How does a small protein hold on to a surface that mixes greasy side chains with charged ones? Burying hydrocarbon generally pays, but burying a charge without a partner is costly. The surface here belongs to nucleoside 2-deoxyribosyltransferase, and the binder is a helical miniprotein of 64 residues.

Target sequence: MERSMILYLSGPITGVDNYQEIFRTARGRLAAMGYKVINPAEMIGVLHEGASYEDFLDIDLALLAKADVLVQLPDWEGSRGANRELGFALGTDKIVVSLDSLLGGGDDHGPAGDL

Starting binder: SDELEEKFKKILKKFRKKKVESEDELKELMSEVKKEYGIDDDDLDFIIIYIVLKALLEKKKKKQ

Modelled complex:
């Protein structure tokens, strides 16, 4: 592609005390690889006075709509928000990939598959 | 990311003070912001803020 791919971070927020750090760290690592990264967790603290929780969920989908790739953070399977975002991504033919796959170079056919 | 949050807070304040009610008004605001804050070097921040404000505008219209 002539432009950098835009990645969107999808993962659990509710009930996760350090979600902001988890999302921020993931963004930092992917940005260092040259990706453009949307971290939706950055907007929660800014929007709380101006938007309801339902508004925030809709905003997240609008941001995801601009991304090329949905990146699944660890423990996404139990997150209702992350599963909604997965459904949207699959319905709009976005690339879906785990964070671990991207950080490992997207390569699980390395020297030893049983590591 | 702290930089994005600070940019957004300032722009959100202007968005509300100017009582932006249409996408044309939003585009005017964002054009002024681009010039004033020099955010054209990071198009993603500009895109993110625009999308968020557009979504807030559309939600406001639905409640009316």
């Amino acid at each position: 592609m002539e432009r950098s791919m835009i990645l969107y971070l999808s993962g659990p927020i509710t009930g996760v005390d350090n979600y902001q750090e988890i999302f921020r760290t993931a963004r930092g690592r992917l940005a260092a690889m040259g990706y453009k990264v949307i971290n939706p967790a950055e907007m929660i603290g800014v929007l709380h006075e101006g938007a309801s929780y339902e508004d925030f969920l809709d905003i997240d989908l609008a941001l995801l709509a601009k991304a090329d790739v949905l990146v699944q953070l660890p423990d996404w399977e139990g997150s209702r928000g992350a599963n909604r975002e997965l459904g949207f991504a699959l319905g709009t033919d976005k690339i879906v990939v785990s964070l671990d796959s991207l950080l490992g170079g997207g390569d699980d056919h390395g020297p030893a598959g049983d590591l | 990311s702290d930089e994005l949050e600070e940019k957004f807070k300032k722009i959100l304040k202007k968005f509300r003070k100017k009582k932006v009610e249409s996408e044309d008004e939003l585009k005017e605001l964002m054009s002024e912001v681009k010039k004033e804050y020099g955010i054209d070097d990071d198009d993603l921040d500009f895109i993110i803020i625009y999308i968020v404000l557009k979504a807030l505008l559309e939600k406001k219209k639905k409640k009316q």

Every structure and binding outcome below is predicted, not measured. Each step edits the running best and is compared with it. Edited residues are the binder's, and the residues they touch are the target's.

## Step 1: Three aromatics

Binder Asp2, in helix 1, has no steady partner. In helix 3, Leu44 rests on the target's strand residues Ile6, Lys36, Val37 and Ile38, and Ile48 on Ile38 and Leu63. What is the verdict on Asp2Phe + Leu44Tyr + Ile48Tyr?

Strongly detrimental, by prediction. No reliable pose emerges. The tyrosines may be too bulky, though no edit is tested alone.

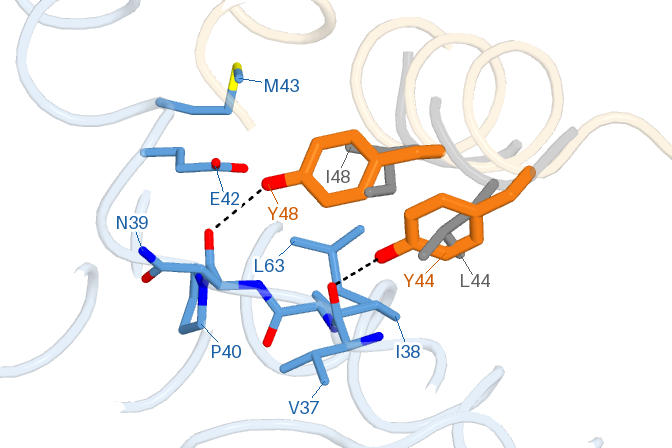
Leu44Tyr and Ile48Tyr near target Val37, Ile38 and Leu63, with old side chains gray, new ones orange and target residues blue. Dashes in these pictures mark polar contacts in a single prediction; only those that persist from model to model count as bonds in the text.

## Step 2: Smaller side chains and a charge swap

Binder Phe8 lies against Met43, Val46 and Leu47, Leu12 grazes Val46, and Lys59 forms salt bridges with Asp55 and Asp58. Does Phe8Leu + Leu12Val + Lys59Asp raise or lower affinity?

It sharply lowers predicted affinity, leaving the pose uncertain. Repulsion between the new aspartate and the target's aspartates is a plausible cause.

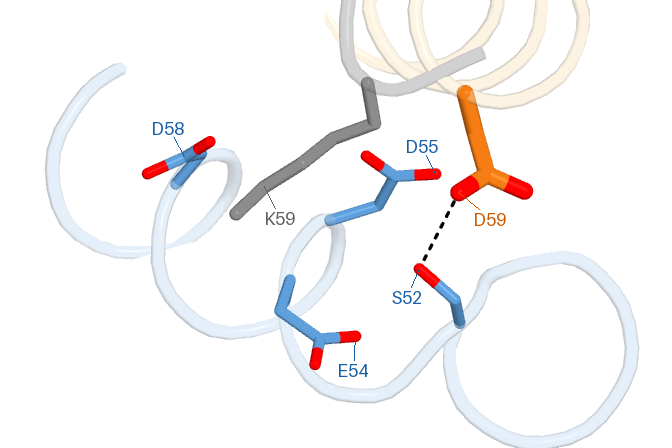
Lys59Asp beside target Glu54, Asp55 and Asp58.

## Step 3: Alanine at 56

Leu56, in binder helix 3, only brushes Leu47, Gly50, Ala51 and Ile59. Would Leu56Ala hurt the binder's grip?

Yes, modelled binding weakens, and no convincing complex forms. The leucine may fill more useful space than its light contacts suggest.

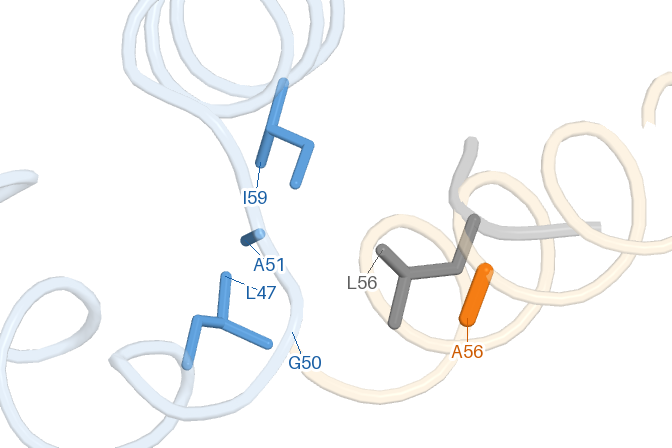
Leu56Ala near target Leu47, Gly50, Ala51 and Ile59.

## Step 4: Alanine at 2

Binder Asp2 holds no lasting contact. How does Asp2Ala fare?

It is predicted to be neutral. Alanine finds no partner either, so the charge seems dispensable.

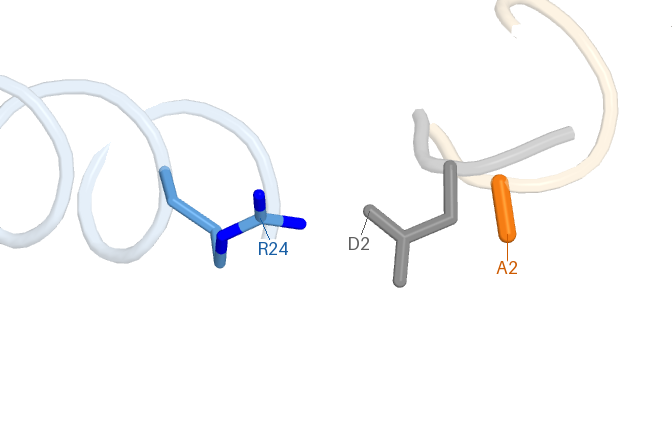
Asp2Ala with target Arg24.

## Step 5: Methionine and tryptophan

Binder Glu5 leans on Val46, a helical turn from Phe8 on the Met43, Val46 and Leu47 patch. Which way does Glu5Met + Phe8Trp move affinity?

Down, in the prediction, with no dependable pose. Tryptophan's double ring may crowd the patch, but methionine could share the blame.

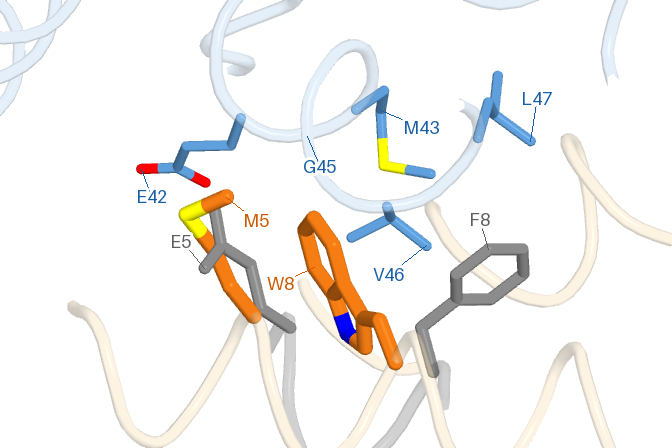
Glu5Met and Phe8Trp near target Met43, Val46 and Leu47.

## Step 6: Asparagine and tyrosine

Glu5Asn + Leu44Tyr alters the binder's contacts with Val46 and with the target's strands. Would it loosen the hold?

Yes, predicted binding falls steeply and the placement is unresolved. Both variants carrying Tyr44 have fared badly, hinting that the strands prefer leucine.

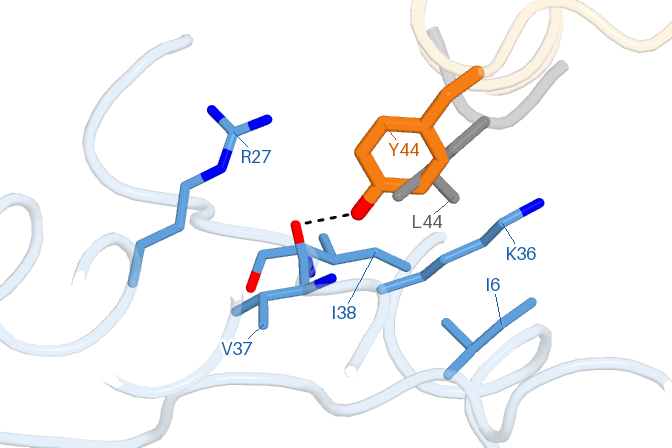
Leu44Tyr against target Ile6, Lys36, Val37 and Ile38.

## Step 7: Glutamine and arginine

Binder Glu5 and Lys9 both rest on Val46. What is the verdict on Glu5Gln + Lys9Arg?

Beneficial, by prediction, and this becomes the running best. Both new residues keep the Val46 contact, Gln5 hydrogen-bonds to the backbone of Glu42, and binder Val52 gains Leu63. An amide can donate a hydrogen bond where a carboxylate cannot, which may help, though arginine's share is unknown.

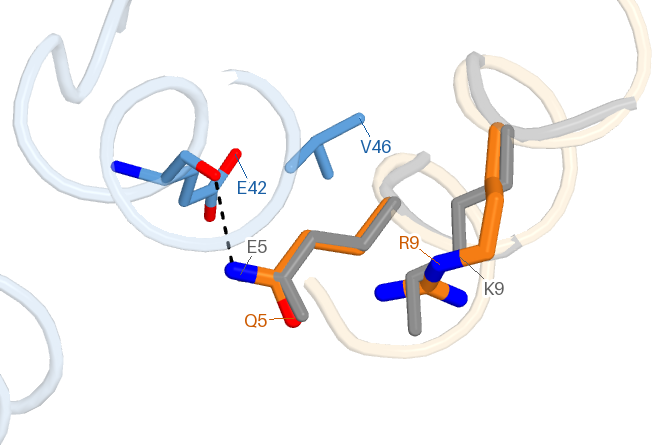
Glu5Gln and Lys9Arg beside target Glu42 and Val46.

## Step 8: Rings at 8 and 63

Binder Phe8 covers Met43, Val46 and Leu47, while Lys63, late in helix 3, skims Asp55. Does Phe8Trp + Lys63Tyr enhance affinity or reduce it?

Computed affinity drops heavily, without a trustworthy pose. Suspicion of tryptophan grows, although it again has company.

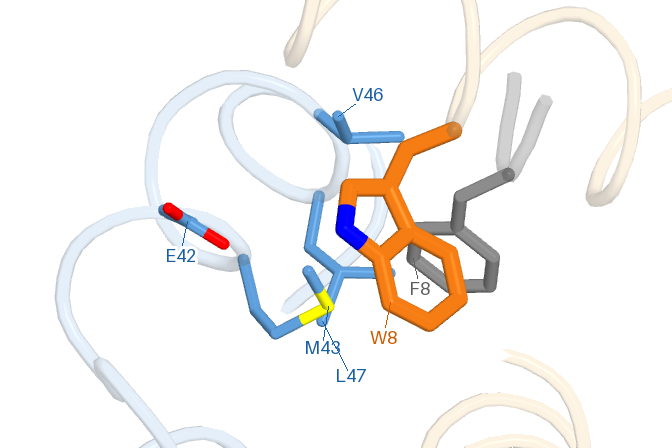
Phe8Trp laid onto the earlier design's pose, near target Met43, Val46 and Leu47.

## Step 9: Phenylalanine and serine

Binder Leu4 lightly touches Glu42 and Met43, as Lys63 does Asp55. Would Leu4Phe + Lys63Ser hurt the grip?

No, binding is expected to hold steady, so the running best stays. Phe4 settles onto Glu42 and Met43, while Ser63 has no steady partner. These positions appear tolerant.

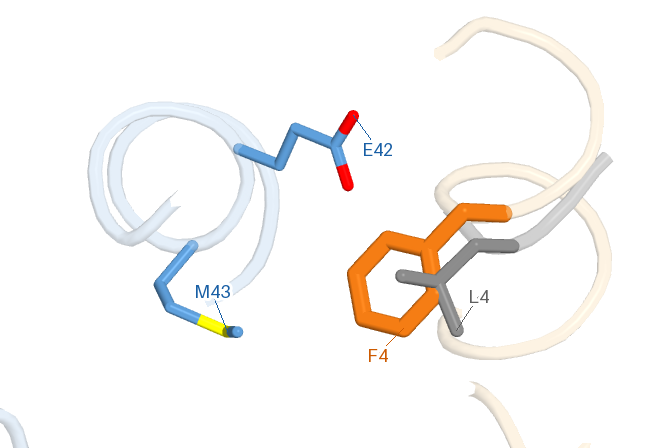
Leu4Phe beside target Glu42 and Met43.

## Step 10: Along helix 3

Binder Val52 contacts Met43, Ile59 and Leu63, Ala55 sits on Ile59, and Lys63 brushes Asp55. How does Val52Ile + Ala55Gly + Lys63Gln fare?

It is modelled as neutral and is not kept. Ile52 adds Leu47, but Gly55 scarcely reaches Ile59, Gln63 lacks a partner and Leu44 loses Val37. Gains and losses may cancel.

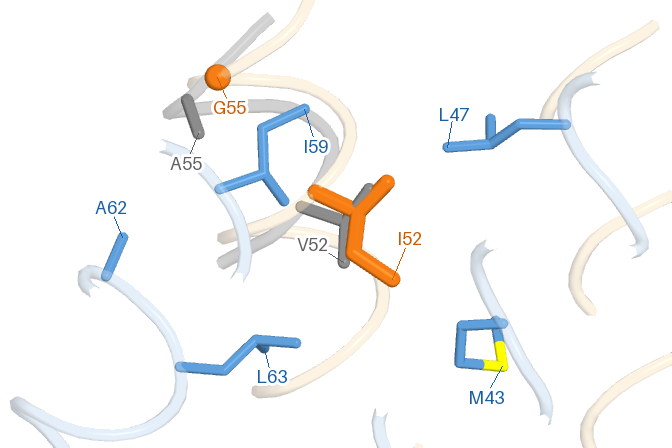
Val52Ile and Ala55Gly near target Met43, Leu47, Ile59 and Leu63.

## Step 11: Tyrosine at 5

Binder Gln5 touches Val46 and hydrogen-bonds to the Glu42 backbone. What does Gln5Tyr do to affinity?

It reduces predicted affinity. Tyrosine keeps Val46 but loses the hydrogen bond, suggesting that the bond matters more than extra bulk.

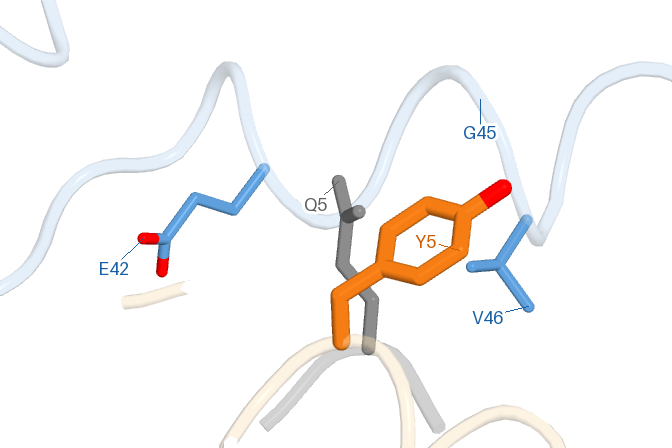
Gln5Tyr near target Glu42, Gly45 and Val46.

## Step 12: Valine at 55

Binder Ala55 presents just a methyl group to Ile59. Would Ala55Val weaken the hold?

No, predicted binding improves, making this the running best. Valine reaches Asp58 as well as Ile59, although Val52 loses Leu63. The branched side chain probably fills space that alanine leaves open.

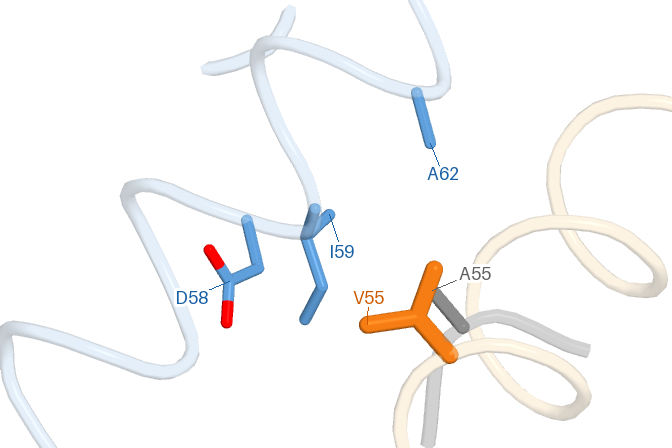
Ala55Val against target Asp58, Ile59 and Ala62.

## Step 13: Tyrosine and isoleucine

Binder Leu12 grazes Val46 and Leu47, and Val52 meets Met43 and Ile59. What is the verdict on Leu12Tyr + Val52Ile?

Strongly detrimental, in the model. Tyr12 lands on Gly50 and Ile52 retains only Ile59. Binder Leu4 trades Glu42 and Met43 for Val46, Leu56 gains Ala51, and Gln5 loses its hydrogen bond. Since Ile52 was tolerated in step 10, the tyrosine may be displacing helix 1.

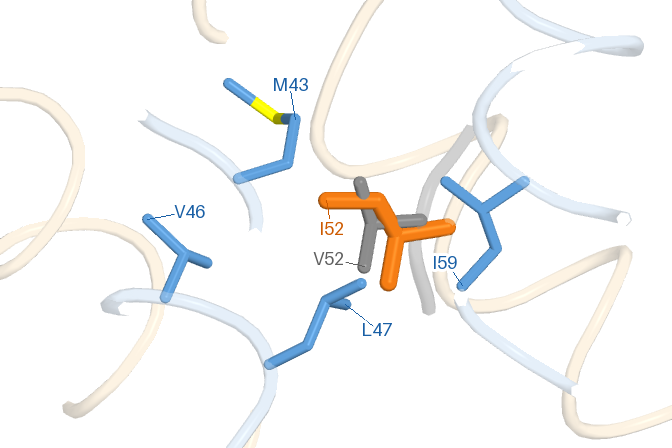
Val52Ile near target Met43, Leu47 and Ile59.

## Step 14: Phenylalanine at 56

Binder Leu56 now rests on Ile59. Does Leu56Phe raise or lower affinity?

It greatly lowers computed affinity, and no clear pose results. With alanine also unfavorable, this spot seems to need leucine's intermediate size.

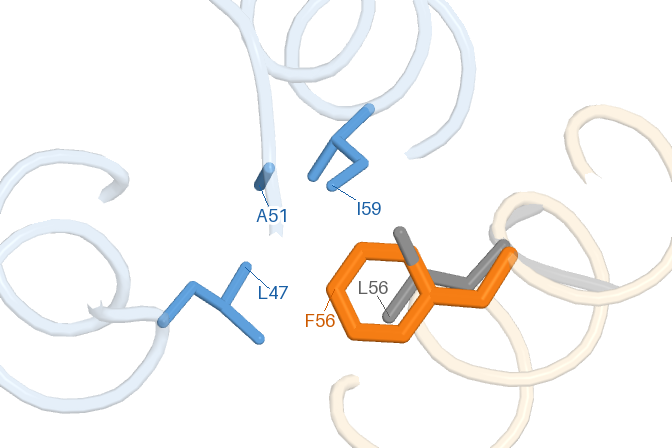
Leu56Phe laid onto the earlier design's pose, near target Leu47, Ala51 and Ile59.

## Step 15: Tryptophan and glutamate

Binder Phe8 still covers Met43, Val46 and Leu47, and Asp45, in helix 3, just reaches Arg27. Would Phe8Trp + Asp45Glu hurt the grip?

Yes, severely, by prediction, with the docking left in doubt. Every variant with Trp8 has lost ground, so crowding is a reasonable inference.

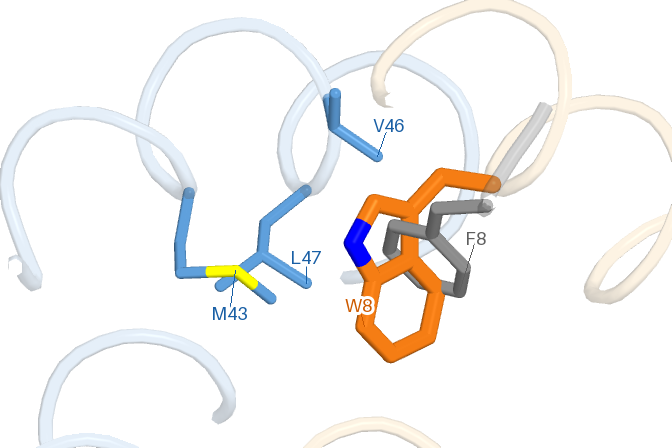
Phe8Trp near target Met43, Val46 and Leu47.

## Step 16: Edits on both helices

Binder Leu4 touches Glu42 and Met43, Phe8 spans Met43, Val46 and Leu47, and Ile51 meets Ala62, Leu63 and Lys66. How does Leu4Phe + Phe8Leu + Ile51Thr fare?

It is predicted to be beneficial and becomes the running best. Phe4 keeps Met43, Leu8 keeps Val46, and Thr51 keeps Ala62 and Leu63, while Val52 loses Met43 and Leu56 loses Ile59. These thinner contacts do not explain the gain. Still, Leu8 is evidently acceptable here, which points toward the other edits in step 2.

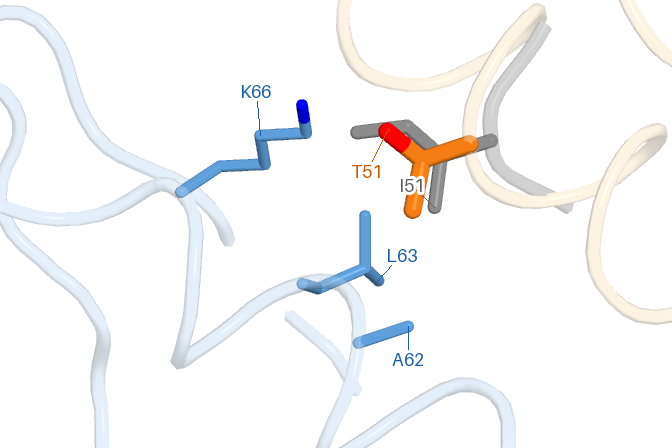
Ile51Thr near target Ala62, Leu63 and Lys66.

## Step 17: Around the periphery

Binder Lys10, in helix 1, and Asp40, in a loop, lack steady partners, while Ile47 lies against Lys66. Where does Lys10Ala + Asp40Gln + Ile47Leu leave affinity?

About unchanged, in the prediction, so the edits are not kept. Ala10 and Gln40 stay unengaged, Leu47 of the binder preserves the Lys66 contact, and Leu56 regains Ile59. Similar chemistry likely gives a similar result.

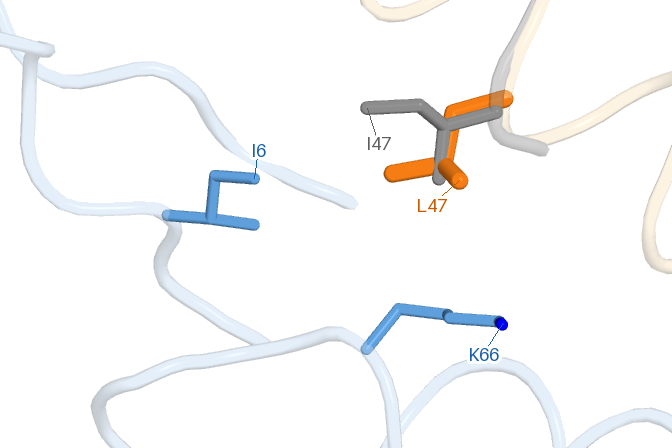
Ile47Leu near target Ile6 and Lys66.

## What this target wants

The best design comes from step 16 and carries Leu4Phe + Glu5Gln + Phe8Leu + Lys9Arg + Ile51Thr + Ala55Val. It has a confidently modelled interface and is predicted to bind far better than the start.

Final binder: SDEFQEKLRKILKKFRKKKVESEDELKELMSEVKKEYGIDDDDLDFIIIYTVLKVLLEKKKKKQ

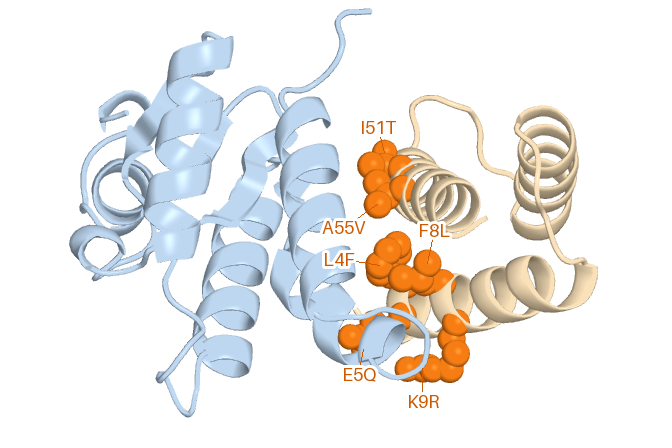
The final complex, with the target pale blue, the binder pale orange and side chains that differ from the start as orange spheres.

On binder helix 1, the predictions favor Phe4, Leu8, Arg9 and Leu12 covering the target's Met43, Val46 and Leu47, with Gln5 hydrogen-bonding to the Glu42 backbone. On helix 3, they favor moderately sized aliphatic side chains: Leu44 on the strands, Ile48 on Ile38, Met43 and Leu63, Val52 and Val55 on Ile59, and leucine at 56. Small Thr51 fits beside Ala62 and Leu63, and positive Lys59 complements the target's Asp55 and Asp58.

The predictions argue against tyrosine at binder position 5 and against alanine or phenylalanine at 56. Large rings at 12, 44 and 48, tryptophan at 8 and an acid at 59 also look best avoided, though each was tried only alongside other edits.